Designing a minibinder against a DUF1987 domain protein

A protein surface that mixes oily and charged groups poses a double problem. A binder must cover the nonpolar side chains closely enough to exclude water, yet any charge it buries along the way needs a partner to replace the water it loses. The site considered here, on a DUF1987 domain-containing protein from Marinoscillum sp., is such a surface: largely helical, with aromatic and aliphatic residues, a run of lysines and arginines, and a cluster of acidic side chains. All structures and binding effects described here are computed, not measured.

Target sequence: MVDFQIEATLNSPLIRLESDAGRILIQGRSTPESSIGIYFPVIEKVKKLFANVPRIDVTISLLYFNTSSSKCLFDLFKELKRLERRGAELSVHWYYEHDDEDMLETGEDYADILDLPFHFHPLIQMDNDSTPIAC

Starting binder, 85 residues: SVKEEMRRLLQALLNSPSLTRGQKTLLRIAINAVIEHGRPEDIRIGIRAAQHYKRKLARAGSDDPADKQRALRNLQALIEIKQAL

Backbone model:
């Protein structure tokens, strides 16, 4: 059951929250003019909907994100860390294009700085397939 | 004070030519949270960020005297932050 969803645009990602399944999805591109306007409601809903969820799987598959989105992702990861410290079993699945070393390194930096369990999945994307394929 | 020591650490790390713009952005976000709020969780994350990027600096500039001096200053600041906590 999808509790909350924001549809993707050219400049903002698809965001889907499924608390029954313990899943959070952020997928696409995040270059909005107001990252707070998109991410603040998401973070507030994560606080409420996932407070008692025993296992949380987060999928981050962003082709690119700007500086204001970096701050919002940091705040999201802080909330996820709070949930983990309260007992939730957390996994973060970070997808990156296989030749995008900067995106891989960015995910590694978040994982170490926030002390979160990231799993890294390189994508081999074909032009006629919009679904990411992990290696 | 923890805020002042974090400000000095931020300045030293942000001046390094060995960190990328993205790395400096993430470091700035972590340390500014310490400065603005100073909650125990923010301080812990700030210390992890400083340690993380100090390790990256040590690998990137192993023989550069300026990078070694920056790394030593960063280590001293981190020790002072830990002792203040």

The binder meets the target mainly through its second and third helices. In the starting model, its Leu26, Ile29, Ala30 and Ile45 gather around target Phe74. Its Arg48, His52, Tyr53, Arg55 and Lys56 face the acidic stretch from target Glu105 to Asp115, while its Glu41 and Asp42 pair with target Arg82 and Lys78. Each candidate carries one new mutation and is compared with the parent, the best design up to that point.

1. By the model's reckoning, the Lys54His variant is a stronger binder than the parent. Position 54 lies in the binder's third helix, and neither lysine nor histidine makes a steady contact with the target from there. The contacts therefore do not explain the gain, although an indirect effect on the binder's own structure is possible. His54 is carried forward.

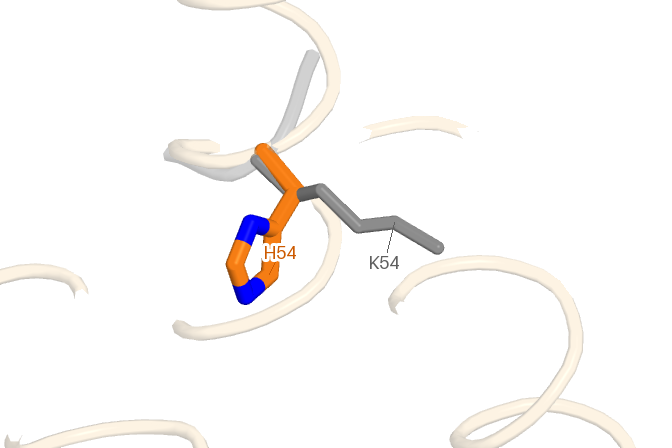
Lys54His, with the old side chain in gray and the new in orange; target residues, blue in these close-ups, are too distant to appear here. Throughout, dashed lines are the polar contacts of just the one model drawn; some don't hold up in repeat predictions, and the text doesn't count them.

2. Predicted affinity after Ile29Trp stands below that of the parent. From the second helix, isoleucine rests against target Ser70, Lys71 and Phe74. Tryptophan keeps the latter two but leaves Ser70 and reaches Lys78, which in turn loses its contact with binder Ile45. Binder Glu41 gains packing against target Arg82. The broad indole ring seems to fit less well than a compact branched chain, and Ile29 stays.

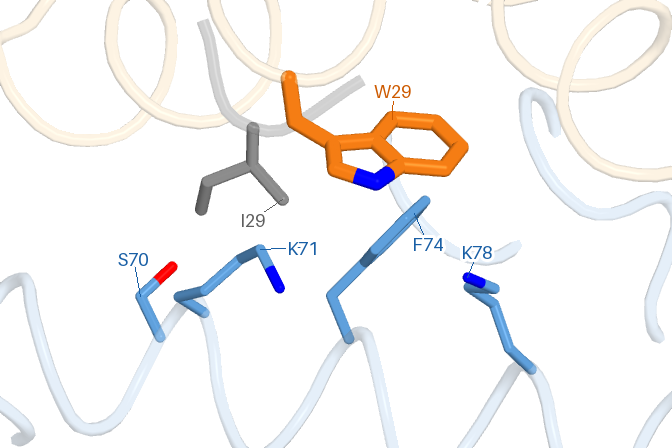
Ile29Trp beside target Ser70, Lys71, Phe74 and Lys78.

3. When introduced into this binder, Arg48His is predicted to impair binding. Arginine, in the third helix, forms salt bridges with target Asp112 and Asp115, donates a hydrogen bond to the Asp112 backbone, and lies against Ile113 and Asp115. Histidine preserves only the packing, and binder His52 also slips off target Ile113. Being shorter and mostly uncharged, histidine probably cannot replace a guanidinium group among these carboxylates. Arg48 is retained.

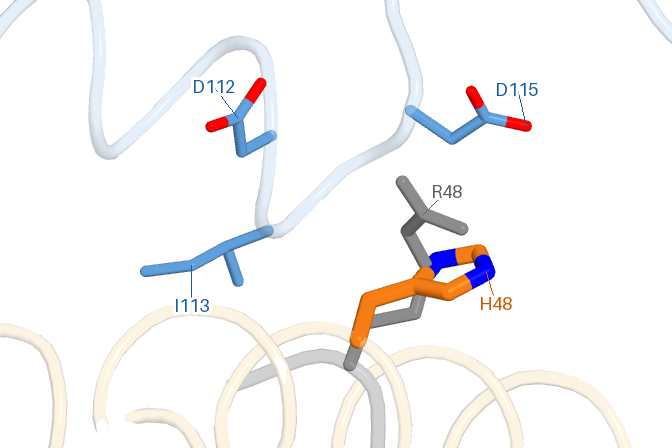
Arg48His with target Asp112, Ile113 and Asp115.

4. The binder is altered by Leu26Met, and its modelled grip on the target is thereby tightened. Leucine, in the second helix, touches target Phe74, Asp109, Tyr110 and Ile113; methionine keeps all but Ile113, which binder Ile45 now covers. Binder Ala33 gains contact with target Phe74 and a backbone hydrogen bond to Lys78, and binder Arg44 is no longer near the like charge of target Arg85. Against this, Ile45 leaves target Lys78 and binder Tyr53 loses its hydrogen bond to target Asp109. A flexible, unbranched nonpolar chain may let the surfaces settle together more comfortably. This candidate becomes the parent.

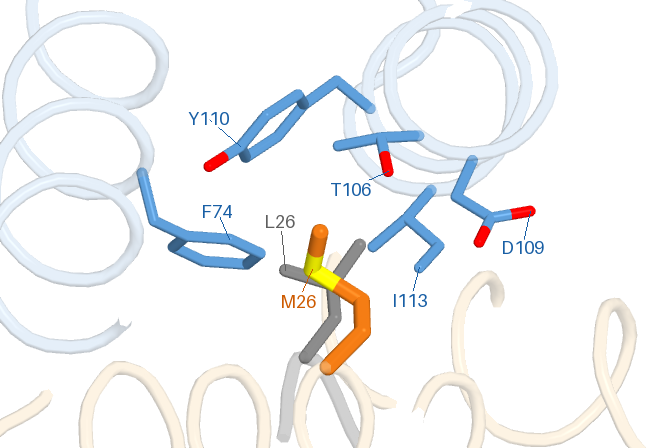
Leu26Met among target Phe74, Thr106, Asp109, Tyr110 and Ile113.

5. With Arg39Glu, computed binding stays about where it was. Arg39 sits in a binder loop and lies against target Arg82, placing positive charges close together. Glutamate removes that pairing but only grazes Arg82 and forms no salt bridge. The repulsion may have cost little to begin with, as is common where water can screen the charges. The parent keeps Arg39.

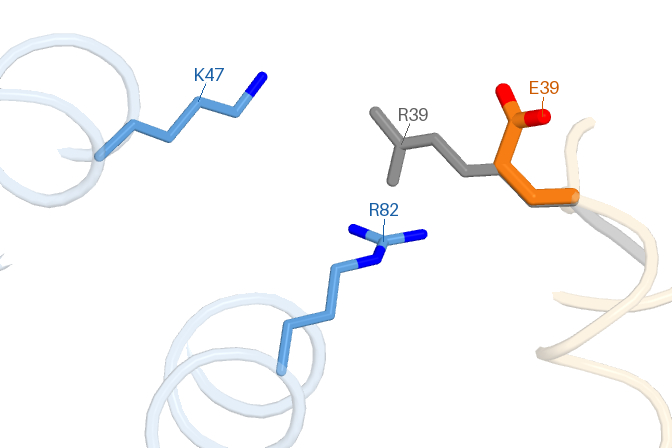
Arg39Glu with target Lys47 and Arg82.

6. Provided Met26His is present, the binder's hold on the target is expected to loosen sharply. Methionine packs against target Phe74, Asp109 and Tyr110, whereas the histidine variant yields no reliable bound structure from which to read contacts. A rigid, polar imidazole is plausibly a poor occupant for a space lined partly by aromatic rings. Met26 remains.

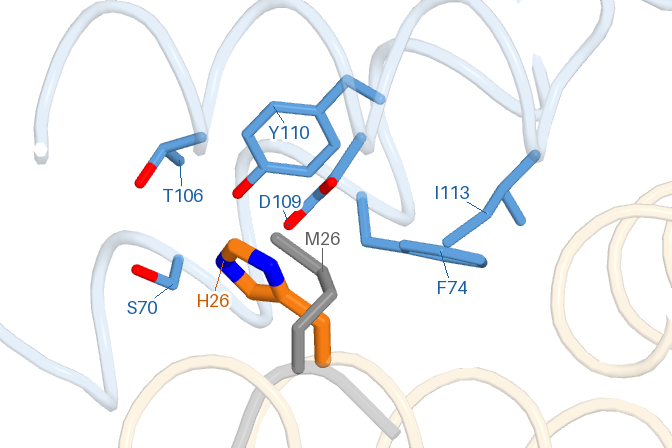
Met26His laid onto the parent's pose, near target Phe74, Asp109, Tyr110 and Ile113.

7. The model rates the Ile29Tyr variant a weaker binder than the parent. Tyrosine keeps target Lys71 and Phe74 and adds packing and a hydrogen bond with Asp75, but gives up Ser70. The rearrangement that accompanied Met26 is also largely undone: binder Ala33 loses its contacts, Ile45 moves from target Ile113 back to Lys78, Arg44 again nears target Arg85, and Tyr53 regains its hydrogen bond. Both aromatic replacements at position 29 abandon Ser70, suggesting that shape matters more here than an added polar contact. Isoleucine is kept.

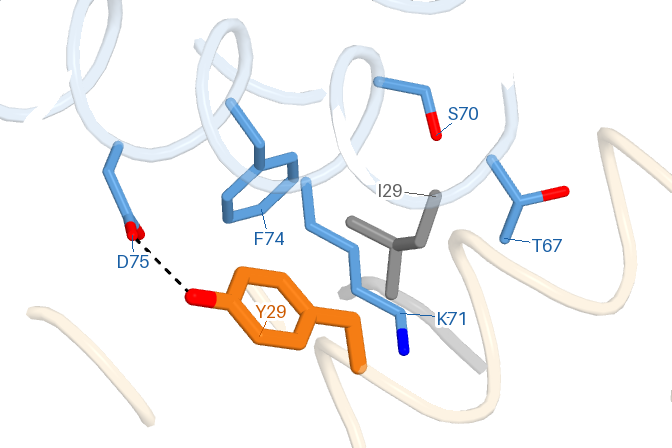
Ile29Tyr beside target Ser70, Lys71, Phe74 and Asp75.

8. Predicted affinity after Arg39Lys stands roughly level with that of the parent. Lysine no longer packs against target Arg82, but its positive charge remains close by. Since keeping the charge and reversing it give much the same result, this loop position appears to contribute little. The mutation is not adopted.

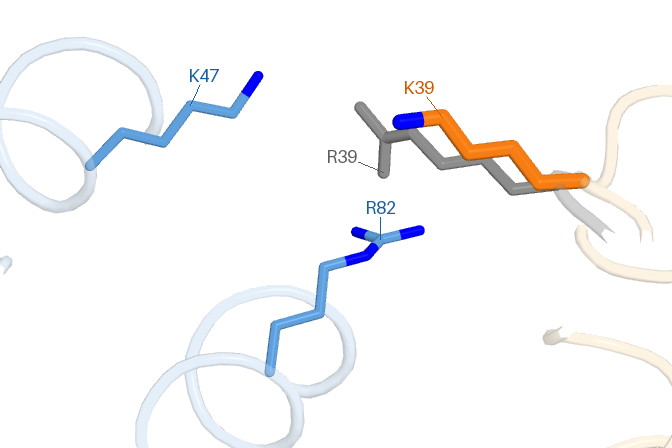
Arg39Lys with target Lys47 and Arg82.

9. Introducing Met26Lys severely impairs binding in the prediction. As with histidine, no trustworthy pose emerges to replace methionine's packing on target Phe74, Asp109 and Tyr110. Lysine resembles methionine in being long and flexible, but ends in a charge that is costly to remove from water, and the neighboring Asp109 apparently cannot compensate. Taken together, the variants at position 26 point to a need for a nonpolar side chain. The parent is unchanged.

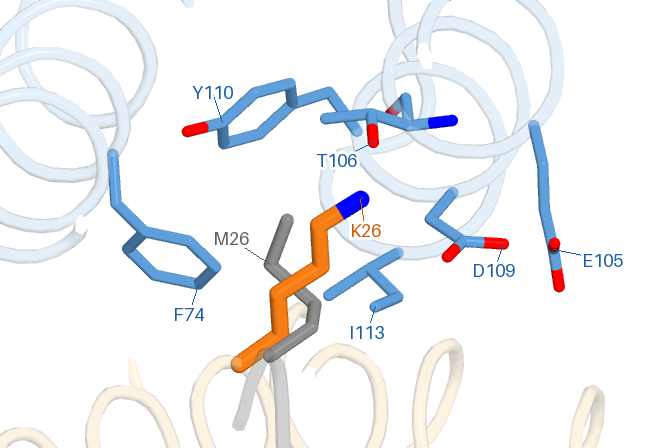
Met26Lys laid onto the parent's pose, near target Phe74, Asp109, Tyr110 and Ile113.

10. The binder's fourth helix is altered by Lys82Leu, and the predicted grip tightens. Neither side chain at binder position 82 touches the target steadily, yet the interface shifts. Binder Met26 reaches target Ile113, Ile45 trades Ile113 for Lys78, Ala33 loses its contacts with Phe74 and Lys78, and Arg44 approaches target Arg85. Leucine might steady the binder's fold, but these mixed changes offer no clear explanation. They do show that the Ala33 contacts are dispensable. Leu82 joins His54 and Met26 in the parent.

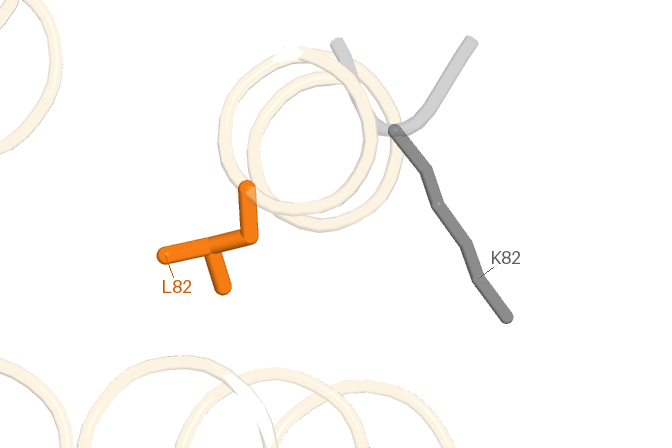
Lys82Leu, with the old binder laid onto the new pose and no target residue close enough to be drawn.

11. With Asp42Trp, computed binding goes down. Aspartate, in the third helix, forms a salt bridge with target Lys78; tryptophan instead lies against Lys78 and Phe74. Binder Glu41 takes up a bridge to Lys78 and packs on target Arg82, but binder Ala30 loses Phe74, and Met26 exchanges target Ile113 for Asp109. The large ring probably disturbs the existing nonpolar packing more than it adds to it, and the lost charge may also matter. Asp42 stays.

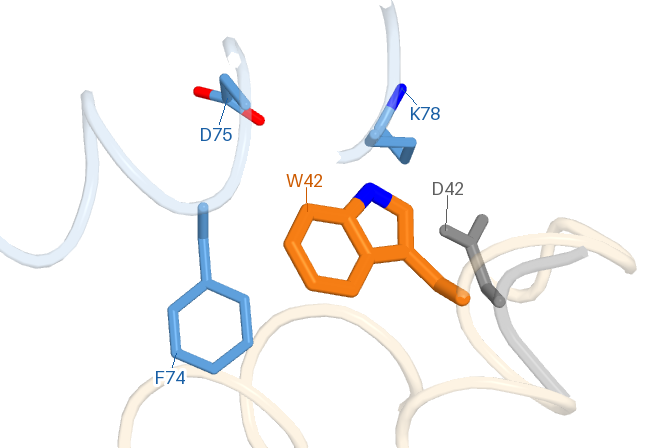
Asp42Trp with target Phe74, Asp75 and Lys78.

12. With Tyr53Phe present, the binder's hold is expected to remain much the same. Removing the hydroxyl from this third-helix residue removes a hydrogen bond to target Asp109, while the ring still rests on Asp109 and Ile113. Binder Lys56 gains packing against target Glu105. The hydrogen bond seems to be worth little, perhaps because water serves the carboxylate equally well. Tyr53 is left in place.

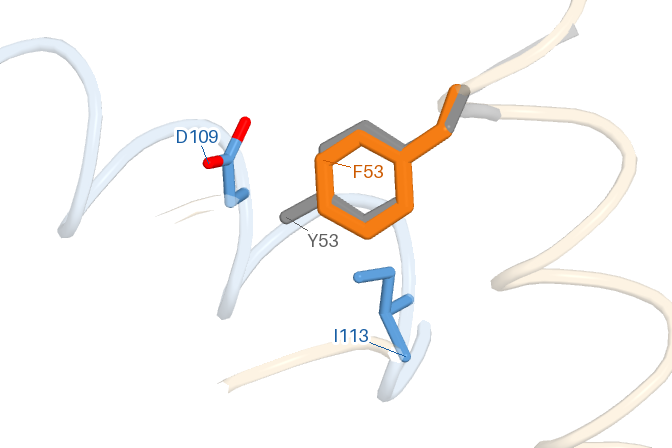
Tyr53Phe against target Asp109 and Ile113.

13. By the model's reckoning, the Arg44Glu variant is about as good a binder as the parent. The mutation, in the third helix, turns a like-charge encounter with target Arg85 into a salt bridge. That looks favorable on paper, but an exposed ion pair must compete with hydration and restrain flexible side chains, which may cancel its benefit. The parent retains Arg44.

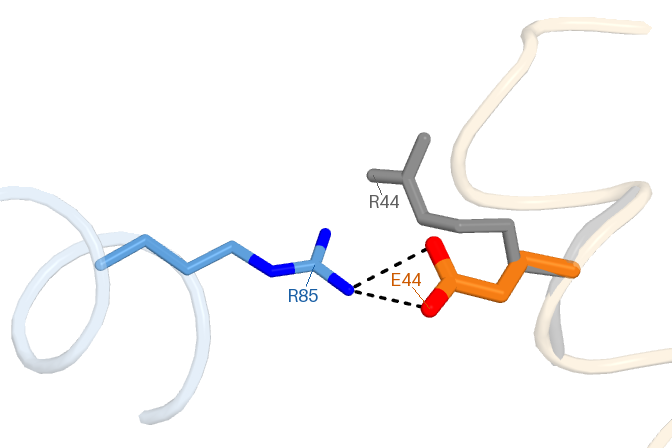
Arg44Glu opposite target Arg85.

14. Modelled affinity after His52Arg stands about level with that of the parent. Histidine, in the third helix, hydrogen-bonds to target Asp109 and Asp112 and packs against both, as well as Ile113. Arginine keeps the packing and replaces the hydrogen bonds with salt bridges, while binder Gln23 loses its hydrogen bond to target Glu105. Either side chain appears able to satisfy these aspartates, and His52 is kept.

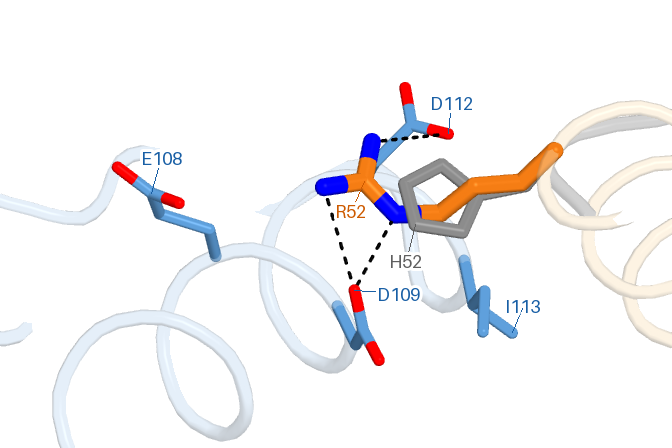
His52Arg among target Glu108, Asp109, Asp112 and Ile113.

15. When introduced into this binder, Arg55Ile has no appreciable effect on predicted binding. The third-helix arginine forms a salt bridge with target Asp112, and isoleucine makes no steady contact at all. Binder Arg48 and His52 already engage Asp112, so a further partner may be redundant. The contrast with position 48 shows how differently arginines facing the same aspartate can count. Arg55 remains.

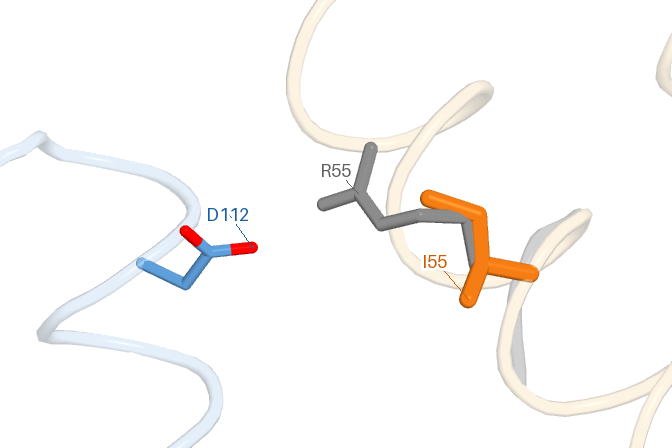
Arg55Ile near target Asp112.

16. The binder is altered by Ile45Tyr, and its computed grip is kept about as it was. From the third helix, isoleucine contacts target Phe74, Lys78 and Leu114; tyrosine keeps the latter two and exchanges Phe74 for Ile113. Binder Ala30 also loses Phe74, and binder Arg39 comes near the like charge of target Lys78. There seems to be room for a ring here, with new packing roughly offsetting what is lost. Ile45 is retained.

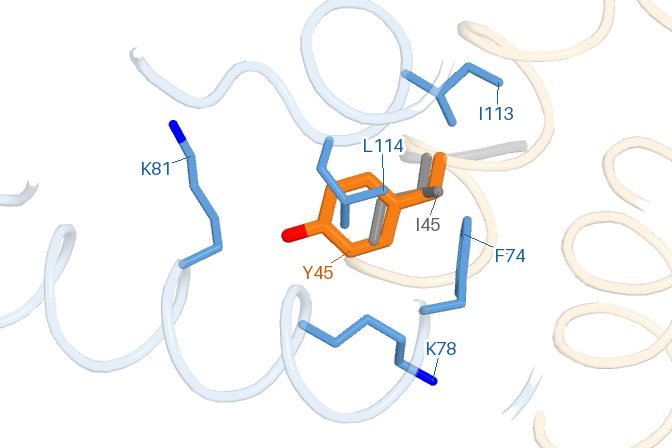
Ile45Tyr with target Phe74, Lys78, Lys81, Ile113 and Leu114.

The best design overall is candidate 10, which combines Leu26Met, Lys54His and Lys82Leu. It is predicted to bind far better than the starting design, and its interface is modelled with confidence. Of its mutations, only Met26 touches the target.

Final sequence: SVKEEMRRLLQALLNSPSLTRGQKTMLRIAINAVIEHGRPEDIRIGIRAAQHYHRKLARAGSDDPADKQRALRNLQALIEILQAL

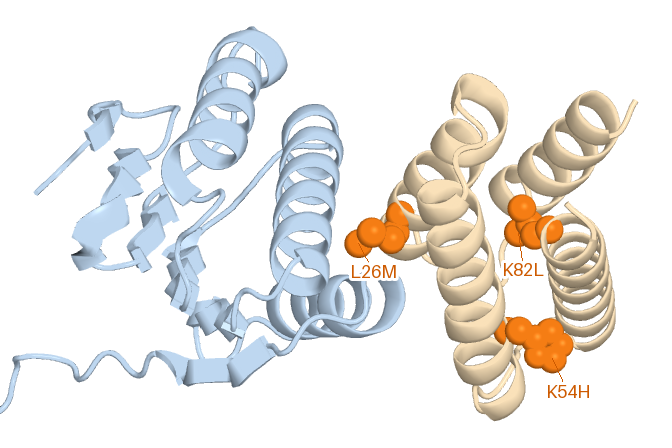
The final complex, with the target in pale blue, the binder in pale orange, and the side chains changed by Leu26Met, Lys54His and Lys82Leu as orange spheres.

For this target, the predictions favor close nonpolar packing on Phe74, Tyr110 and Ile113, supported by a few well-placed charges. Binder position 26 is the most sensitive of those tested: methionine is preferred to leucine, and histidine and lysine are to be avoided. Position 29 favors compact isoleucine, which reaches target Ser70, over tryptophan or tyrosine. Position 45 accepts either isoleucine or tyrosine against target Lys78 and Leu114. Among the charged positions, 48 favors arginine, bridging target Asp112 and Asp115, over histidine, and 42 favors aspartate, paired with target Lys78, over bulky tryptophan.

Elsewhere the predictions are permissive. Binder position 52 takes histidine or arginine against the target's aspartates, position 53 takes tyrosine or phenylalanine, and the charge changes tried at 39, 44 and 55 make little difference. Away from the interface, His54 and Leu82 are favored for reasons the contacts leave open. An extra salt bridge or hydrogen bond is not enough in itself to raise predicted affinity, and the fit around target Phe74 and the pairing of binder Arg48 are the features to preserve first.